Q: What is the target, and how does the starting design sit on it?

The target is the sporulation initiation factor Spo0A from an unclassified Clostridium, possibly a single domain: MTPCWYTLLKERIFLDEDNQLTAKIMILLNNLGLSPNLCGYSYLKRAIEMGYWDPTVLYHVTKMVYPDIAREYHTTVASVERAIRHCIDVIWERGNKELYYCILRGVNMEKPTNSSFIASLTESLRFLDKCRQS

The starting design is a 75-residue minibinder: SSQEEFYEMVLEINADRMMELYNNEPTFKKKFKEFLKEKGIDADDFDEAMEKLIKNLDLMKKLIKFLVKAFKELQ

Co-folded model of the target and the binder:
Amino acid sequence: MTPCWYTLLKERIFLDEDNQLTAKIMILLNNLGLSPNLCGYSYLKRAIEMGYWDPTVLYHVTKMVYPDIAREYHTTVASVERAIRHCIDVIWERGNKELYYCILRGVNMEKPTNSSFIASLTESLRFLDKCRQS
Amino acid sequence: SSQEEFYEMVLEINADRMMELYNNEPTFKKKFKEFLKEKGIDADDFDEAMEKLIKNLDLMKKLIKFLVKAFKELQ
């Protein structure tokens, strides 16, 4: 049995499927305090997209995710890793931790690793889409 | 707006958890009712309260701040 207010939330967050994932990722990253001008912003967006469609790549991001991003953006795996880490540092240092805590559905407010951050955002997006399908 | 949509997404992610805590954790229910009183929200039950809280971006932000505090205290 679905409460009325829960149904209202689902109806408000309606996006078409062709652009739904990219738009949701950008909404999350922007409101966590990241600027689209950061190189790591684009890398995070791409990493979350990859993990959304194939969660198994998130077990080994250095081997399964960063090489593809580095190739796409004509850079190195090390540069991708550092740029993503910098973005996470920005979020953590600016105090937007509270919003991240809610997105994690979180019990623990520790600074995440790159892979943990990417996986948490990916899972939240997959959960959100499952709720809409119900 | 983008910010409004962000807060709606965060609340949808936590919807089941909020309902479960309200129905099964008396401490959470008491704190939630105190929150409503503090914000001047007159509601007969949880569903009515939530309908009022999600219509206003400012109230959604305050609700999320309440949730973070409440979740930490339940740990």
């Amino acid at each position: 049995m679905t409460p009325c207010w829960y149904t209202l939330l689902k109806e408000r967050i309606f996006l078409d499927e062709d652009n739904q994932l990219t738009a949701k990722i950008m909404i999350l990253l922007n409101n966590l305090g990241l600027s689209p001008n950061l190189c790591g912003y684009s890398y995070l967006k791409r990493a979350i997209e990859m993990g959304y469609w194939d969660p198994t790549v998130l077990y080994h991001v250095t081997k399964m995710v960063y090489p593809d991003i580095a190739r796409e953006y004509h850079t190195t795996v090390a540069s991708v890793e550092r740029a993503i880490r910098h973005c996470i540092d920005v979020i953590w240092e600016r105090g937007n931790k509270e919003l991240y805590y809610c997105i994690l559905r979180g019990v623990n407010m520790e600074k995440p690793t790159n892979s943990s951050f990417i996986a948490s955002l990916t899972e939240s997006l997959r959960f959100l889409d499952k709720c809409r399908q119900s | 707006s983008s910010q409004e949509e962000f807060y709606e997404m965060v609340l949808e992610i936590n919807a089941d958890r909020m309902m479960e805590l309200y129905n099964n954790e008396p401490t959470f229910k008491k704190k939630f009712k105190e929150f409503l009183k503090e914000k001047g929200i007159d509601a007969d039950d949880f569903d009515e309260a939530m309908e009022k809280l999600i219509k206003n971006l400012d109230l959604m932000k305050k609700l999320i701040k309440f949730l973070v505090k409440a979740f930490k205290e339940l740990q």

A: Binder helix 1 lies across a largely hydrophobic surface that includes target L28, L99, I103 and L128. Helix 3 meets target W5, and helix 4 meets target Y101 and C102. All structures and outcomes here are computed predictions, not measurements.

Q: Would a variant with Q3N, V10I and R17E bind more weakly or more strongly?

A: Probably neither; predicted binding is roughly equal. In helix 1, I10 adds target I103 to its contact with C102, and E17 trades a backbone hydrogen bond to target R105 for a salt bridge. Binder F6 loses target I103, however, so gains and losses may cancel. The start remains the working design.

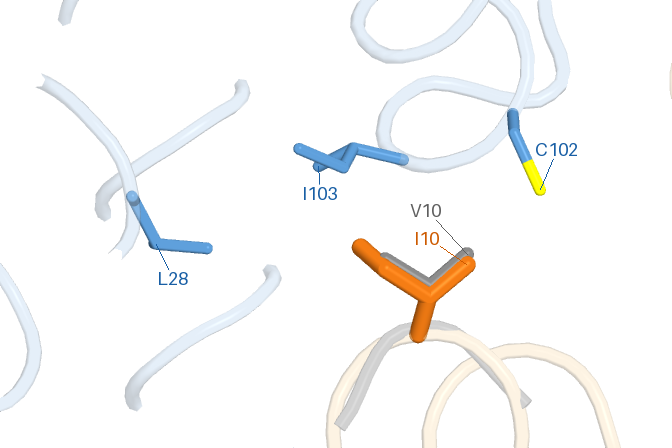
V10I near target L28, C102 and I103, with the old side chain gray, the new one orange and target residues blue. These views use one predicted model apiece and draw its polar contacts as dashes; a bond that most other predictions lack is treated as absent in the text.

Q: How would F6M, E8I, I13V and I54L change engagement with the target?

A: They are predicted to weaken it, and are dropped. M6 lacks the phenyl ring's contacts with target L28 and I103, while uncharged I8 cannot keep the salt bridge to target R12. V13 adds target L128, and L54 keeps the old contacts. The first two edits are plausible culprits, though neither is isolated.

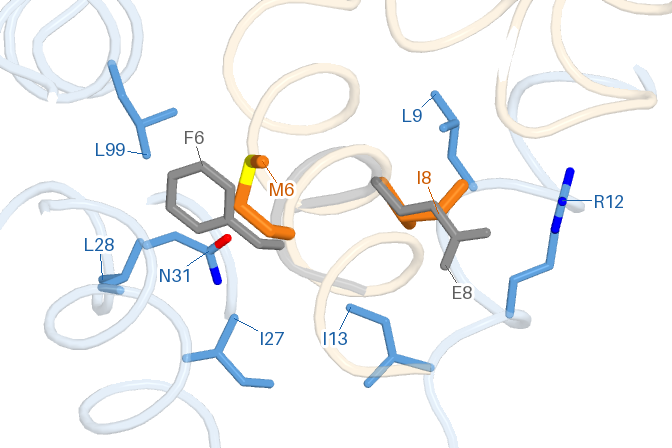
F6M and E8I with target L9, R12, I13, I27, L28, N31 and L99.

Q: Is V10A alone predicted to strengthen or weaken binding?

A: Strengthen it, making this the working design. Valine rests against target C102, whereas alanine only grazes I103. Binder N14 moves its hydrogen bond to target I103's backbone, and binder E12 gains a salt bridge to target R132. A smaller side chain may let helix 1 settle more comfortably.

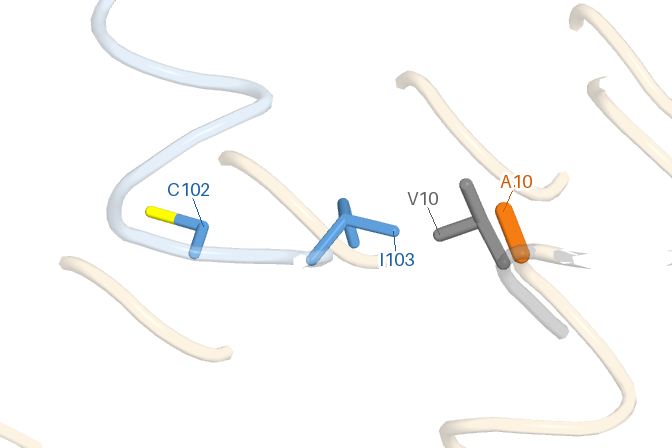
V10A beside target C102 and I103.

Q: Would E12I, I13R and N14Q together bind more weakly or more strongly?

A: Much more weakly, the predictions say, so they are set aside. I12 gives up the salt bridge to target R132 for wider packing. R13 hydrogen-bonds to target S124 but sits near the like-charged R105, and Q14 bonds to target C102's backbone. Binder E5 and F6 both lose target I27. With so much shifting, the cause is unclear.

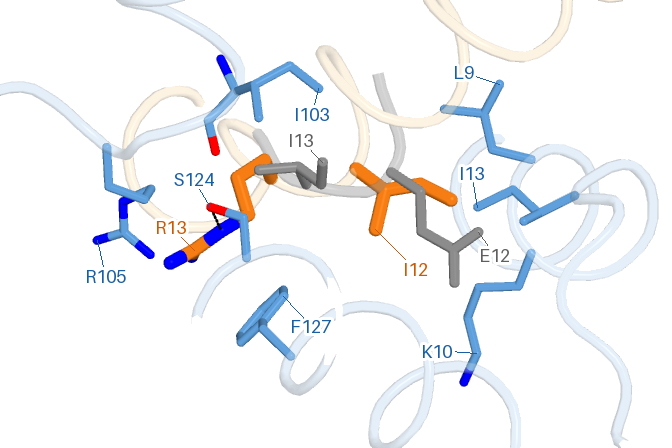
E12I and I13R with target L9, K10, I13, I103, R105, S124 and F127.

Q: How would M9F change engagement?

A: It is expected to weaken it sharply, so methionine stays. The ring keeps target L28 and L128 but exchanges K24 and I27 for I103 and S124, and binder N14 and R17 lose hydrogen bonds to the target backbone. Flexible methionine probably fits where a rigid ring disturbs the helix's seating.

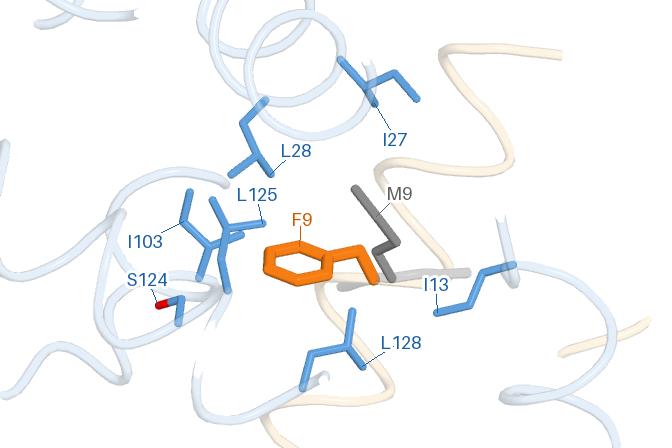
M9F among target I13, I27, L28, I103, S124, L125 and L128.

Q: Is E5P predicted to strengthen or weaken binding?

A: Weaken it greatly, and it is discarded. Glutamate lies against target I27, which proline hardly reaches. That seems too small a loss to explain the drop; proline, lacking a backbone NH, may also distort the start of helix 1.

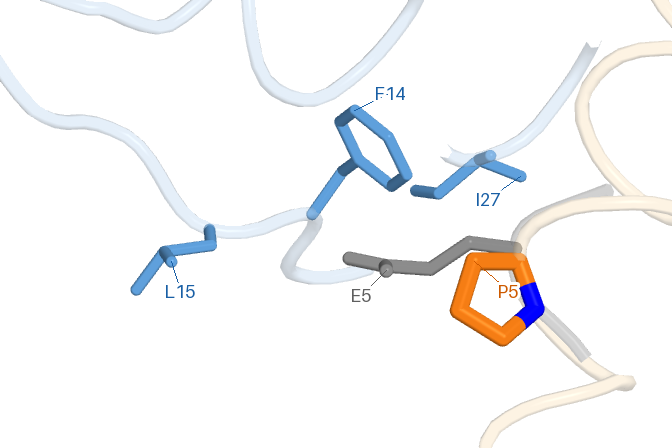
E5P near target F14, L15 and I27.

Q: Would the variant with E8S, E12I and I54V be a weaker or stronger binder?

A: Stronger, by prediction, and all three edits enter the working design. I12 loses the salt bridge to target R132 but packs against target Y6, L9, K10, I13, L128 and C131, a mostly nonpolar pocket. S8 hydrogen-bonds to target R12, while binder E4 takes over that salt bridge. V54 retains target W5 and L9. E12I also appears in an earlier losing variant, so its partners evidently matter.

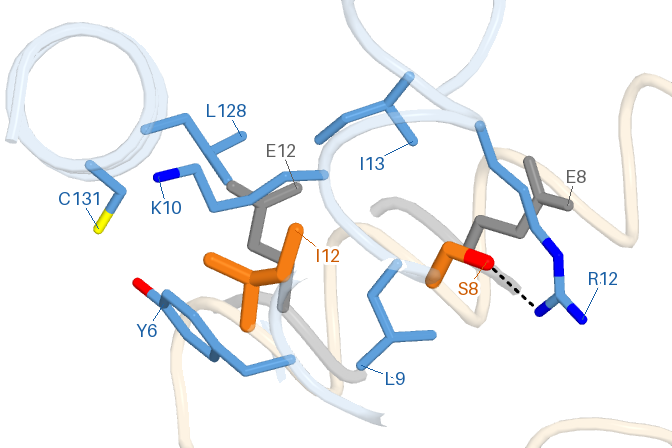
E12I and E8S with target Y6, L9, K10, R12, I13, L128 and C131.

Q: How would F46V, E51A and V68Y alter engagement?

A: Modelled engagement is about unchanged, and the edits are not kept. The smaller V46 and A51 in helix 3 largely withdraw from target W5, which binder M18 now touches. In helix 4, Y68 swaps target C102 for M109. These contacts appear adjustable, unless the effects offset one another.

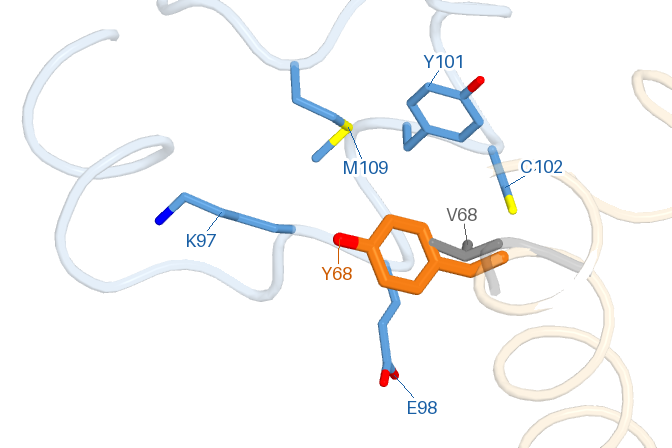
V68Y beside target K97, E98, Y101, C102 and M109.

Q: Are N14F, R17W and M50F predicted to strengthen or weaken binding?

A: Weaken it substantially, so none is adopted. F14 touches target C102, but its ring cannot replace asparagine's hydrogen bond. W17 leans on target R105, and F50 stays on target W5. Binder I12 loses target K10 and L128, suggesting that the added bulk shifts helix 1.

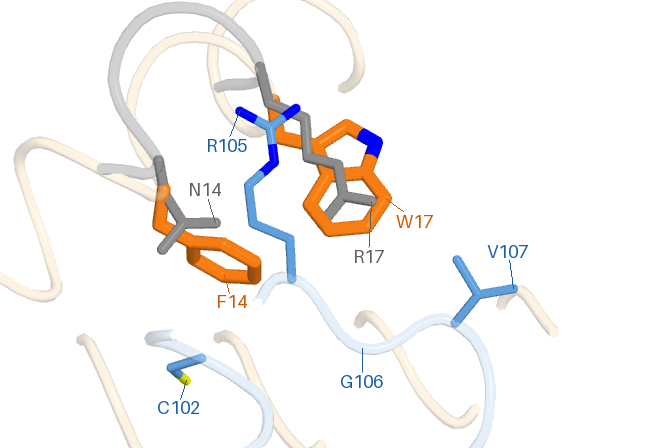
R17W and N14F with target C102, R105, G106 and V107.

Q: Would E4P, F6L, Y7P and M50Q give weaker or stronger binding?

A: Far weaker, most likely; no reliable bound arrangement is predicted, and the variant is dropped. The replaced residues supply the salt bridge to target R12 and packing on target I27, L99 and W5. Two prolines could disrupt helix 1, but the new contacts are unknown.

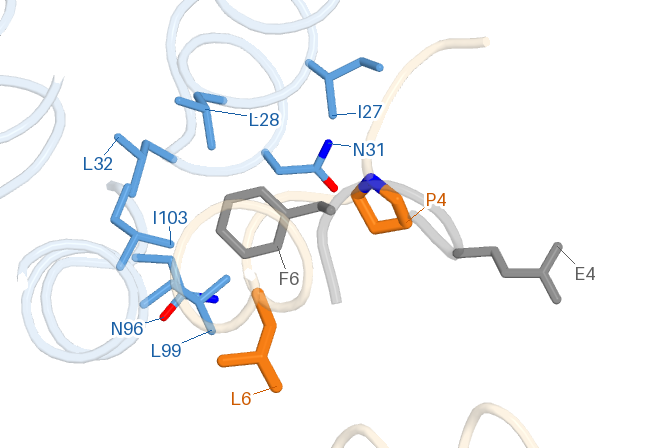
F6L and E4P, laid onto the earlier design's pose, with target I27, L28, N31, L32, N96, L99 and I103.

Q: How would F6W affect engagement?

A: It is predicted to weaken it severely, so phenylalanine stays. Tryptophan leaves target N31 and L99 and reaches toward S124, L125 and L128. Binder S2 and S8 lose their hydrogen bonds to the target. The larger ring seems unable to occupy the same seat.

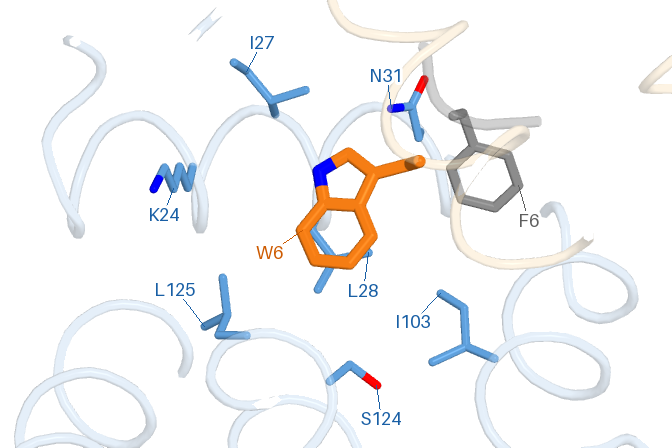
F6W among target K24, I27, L28, N31, I103, S124 and L125.

Q: On the current working design, is M9F predicted to strengthen or weaken binding?

A: Weaken it, and it is again rejected. The ring gains target S124 but gives up K24 and I27, and binder S8 loses its bond to target R12. Two backgrounds now favor methionine, probably for its shape.

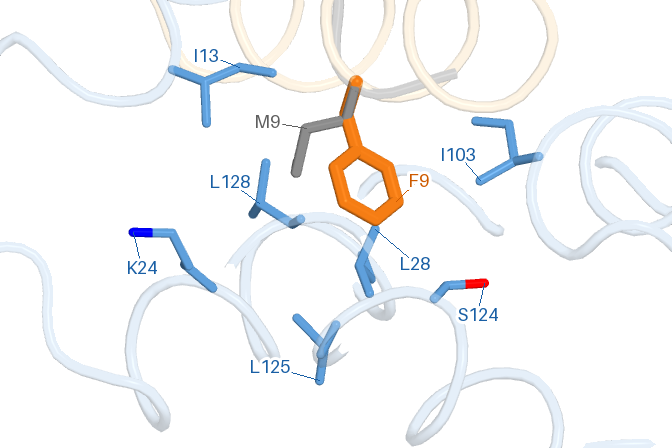
M9F with target I13, K24, L28, I103, S124, L125 and L128.

Q: Would a variant with D16N, K55E and K72E bind more weakly or more strongly?

A: Probably neither; the prediction is about level, and the working design stands. N16 forfeits the salt bridge to target R105, E72 leaves target M109, and position 55 only brushes target R12 either way. These contacts seem to contribute little.

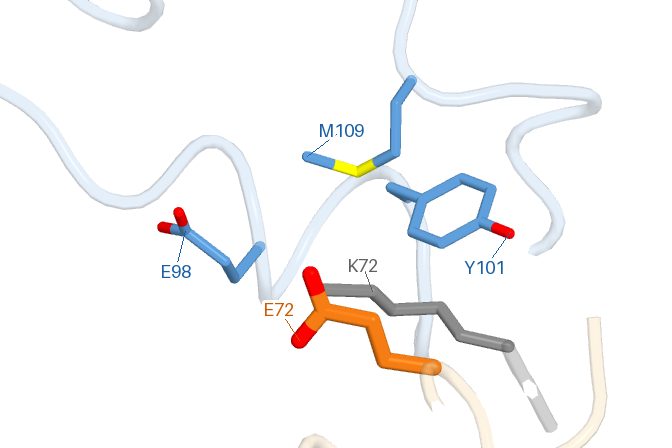
K72E near target E98, Y101 and M109.

Q: How would Q3E, I13R, N14Q and I64V change engagement?

A: They are predicted to strengthen it, and all join the working design. R13 adds packing on target F127 and a hydrogen bond to S124, despite the nearby positive R105. Q14 keeps the backbone bond to target C102 and now packs there too, while V64 moves from C102 to target E98. E3 remains marginal. I13R and N14Q fare poorly earlier, also alongside I12, so the differences at binder positions 3, 8, 54 and 64 apparently matter.

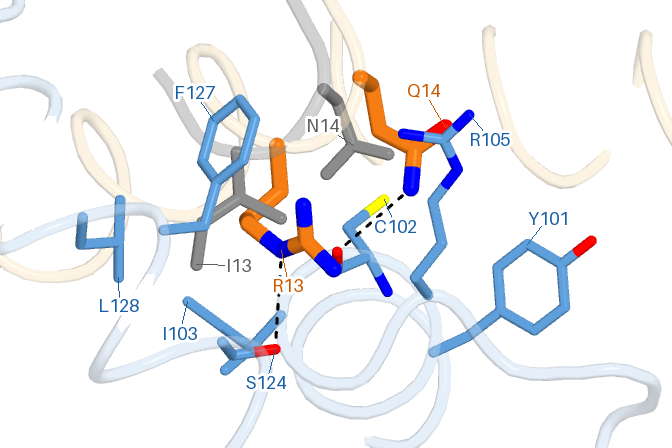
I13R and N14Q with target Y101, C102, I103, R105, S124, F127 and L128.

Q: Are A10R, R13A, M50F and M60Y predicted to strengthen or weaken binding?

A: Weaken it drastically, with no dependable placement on the target, so they are left out. A long, charged R10 might crowd target I103, and A13 has no side chain able to bond to target S124. F50 and Y60 add bulk near target W5 and L9. These explanations remain conjecture.

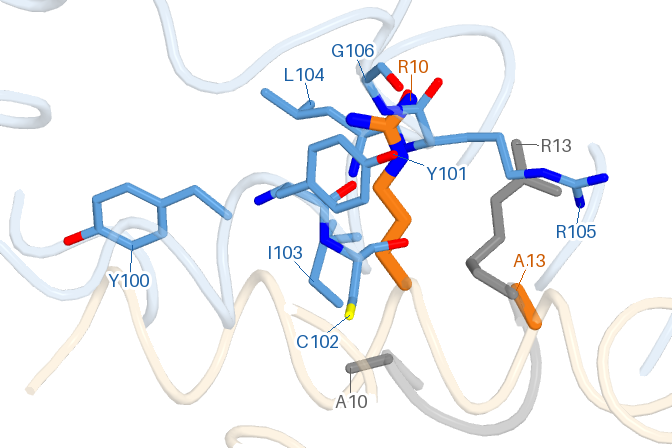
R13A and A10R, laid onto the earlier design's pose, beside target Y100 through G106.

Q: Would A10L, R13T, Q14D and D16Y make binding weaker or stronger?

A: Much weaker, as modelled, and they are not kept. L10 adds target L99 and C102, but binder F6 loses target L32 and I103. Short T13 touches only target R105, D14 loses the bond to target C102, and Y16 loses the salt bridge to R105. Crowding and lost polar contacts may both contribute.

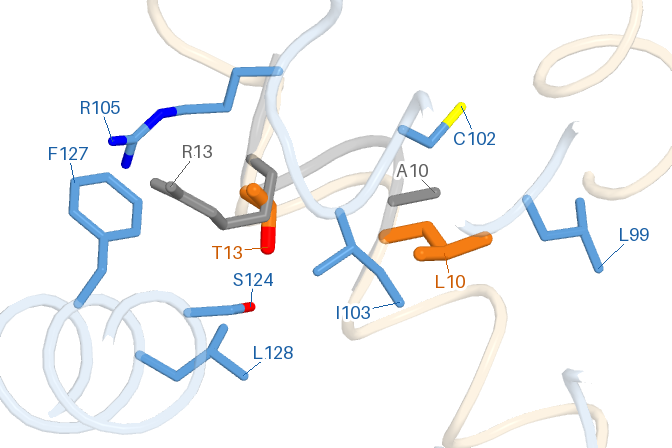
R13T and A10L with target L99, C102, I103, R105, S124, F127 and L128.

Q: Which design comes out best overall?

A: The one carrying Q3E, E8S, V10A, E12I, I13R, N14Q, I54V and I64V. Its modelled interface is confident, and it is predicted to bind far better than the start.

Its sequence is: SSEEEFYSMALIRQADRMMELYNNEPTFKKKFKEFLKEKGIDADDFDEAMEKLVKNLDLMKKLVKFLVKAFKELQ

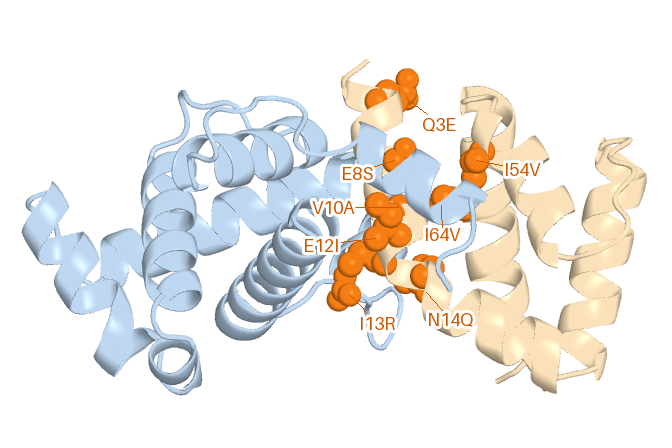
The final complex, with the target pale blue, the binder pale orange and side chains that differ from the start as orange spheres.

Q: What does this target want from a binder?

A: The predictions favor an undistorted helix 1 with closely fitted side chains. Single edits support phenylalanine at binder position 6, near target L99 and I103; flexible methionine at 9, against target L28 and L128; and small alanine at 10, beside target I103.

Supported only in combination are isoleucine at 12, in the pocket by target Y6 and L128; arginine at 13, reaching target S124; and an amide at 14, bonding to target C102's backbone. Binder E4 pairs with target R12, and helix 3 covers target W5 with some apparent tolerance for change.

The predictions disfavor proline early in helix 1, tryptophan at 6 and phenylalanine at 9. Variants with leucine or arginine at 10 also fare poorly, though other edits accompany them.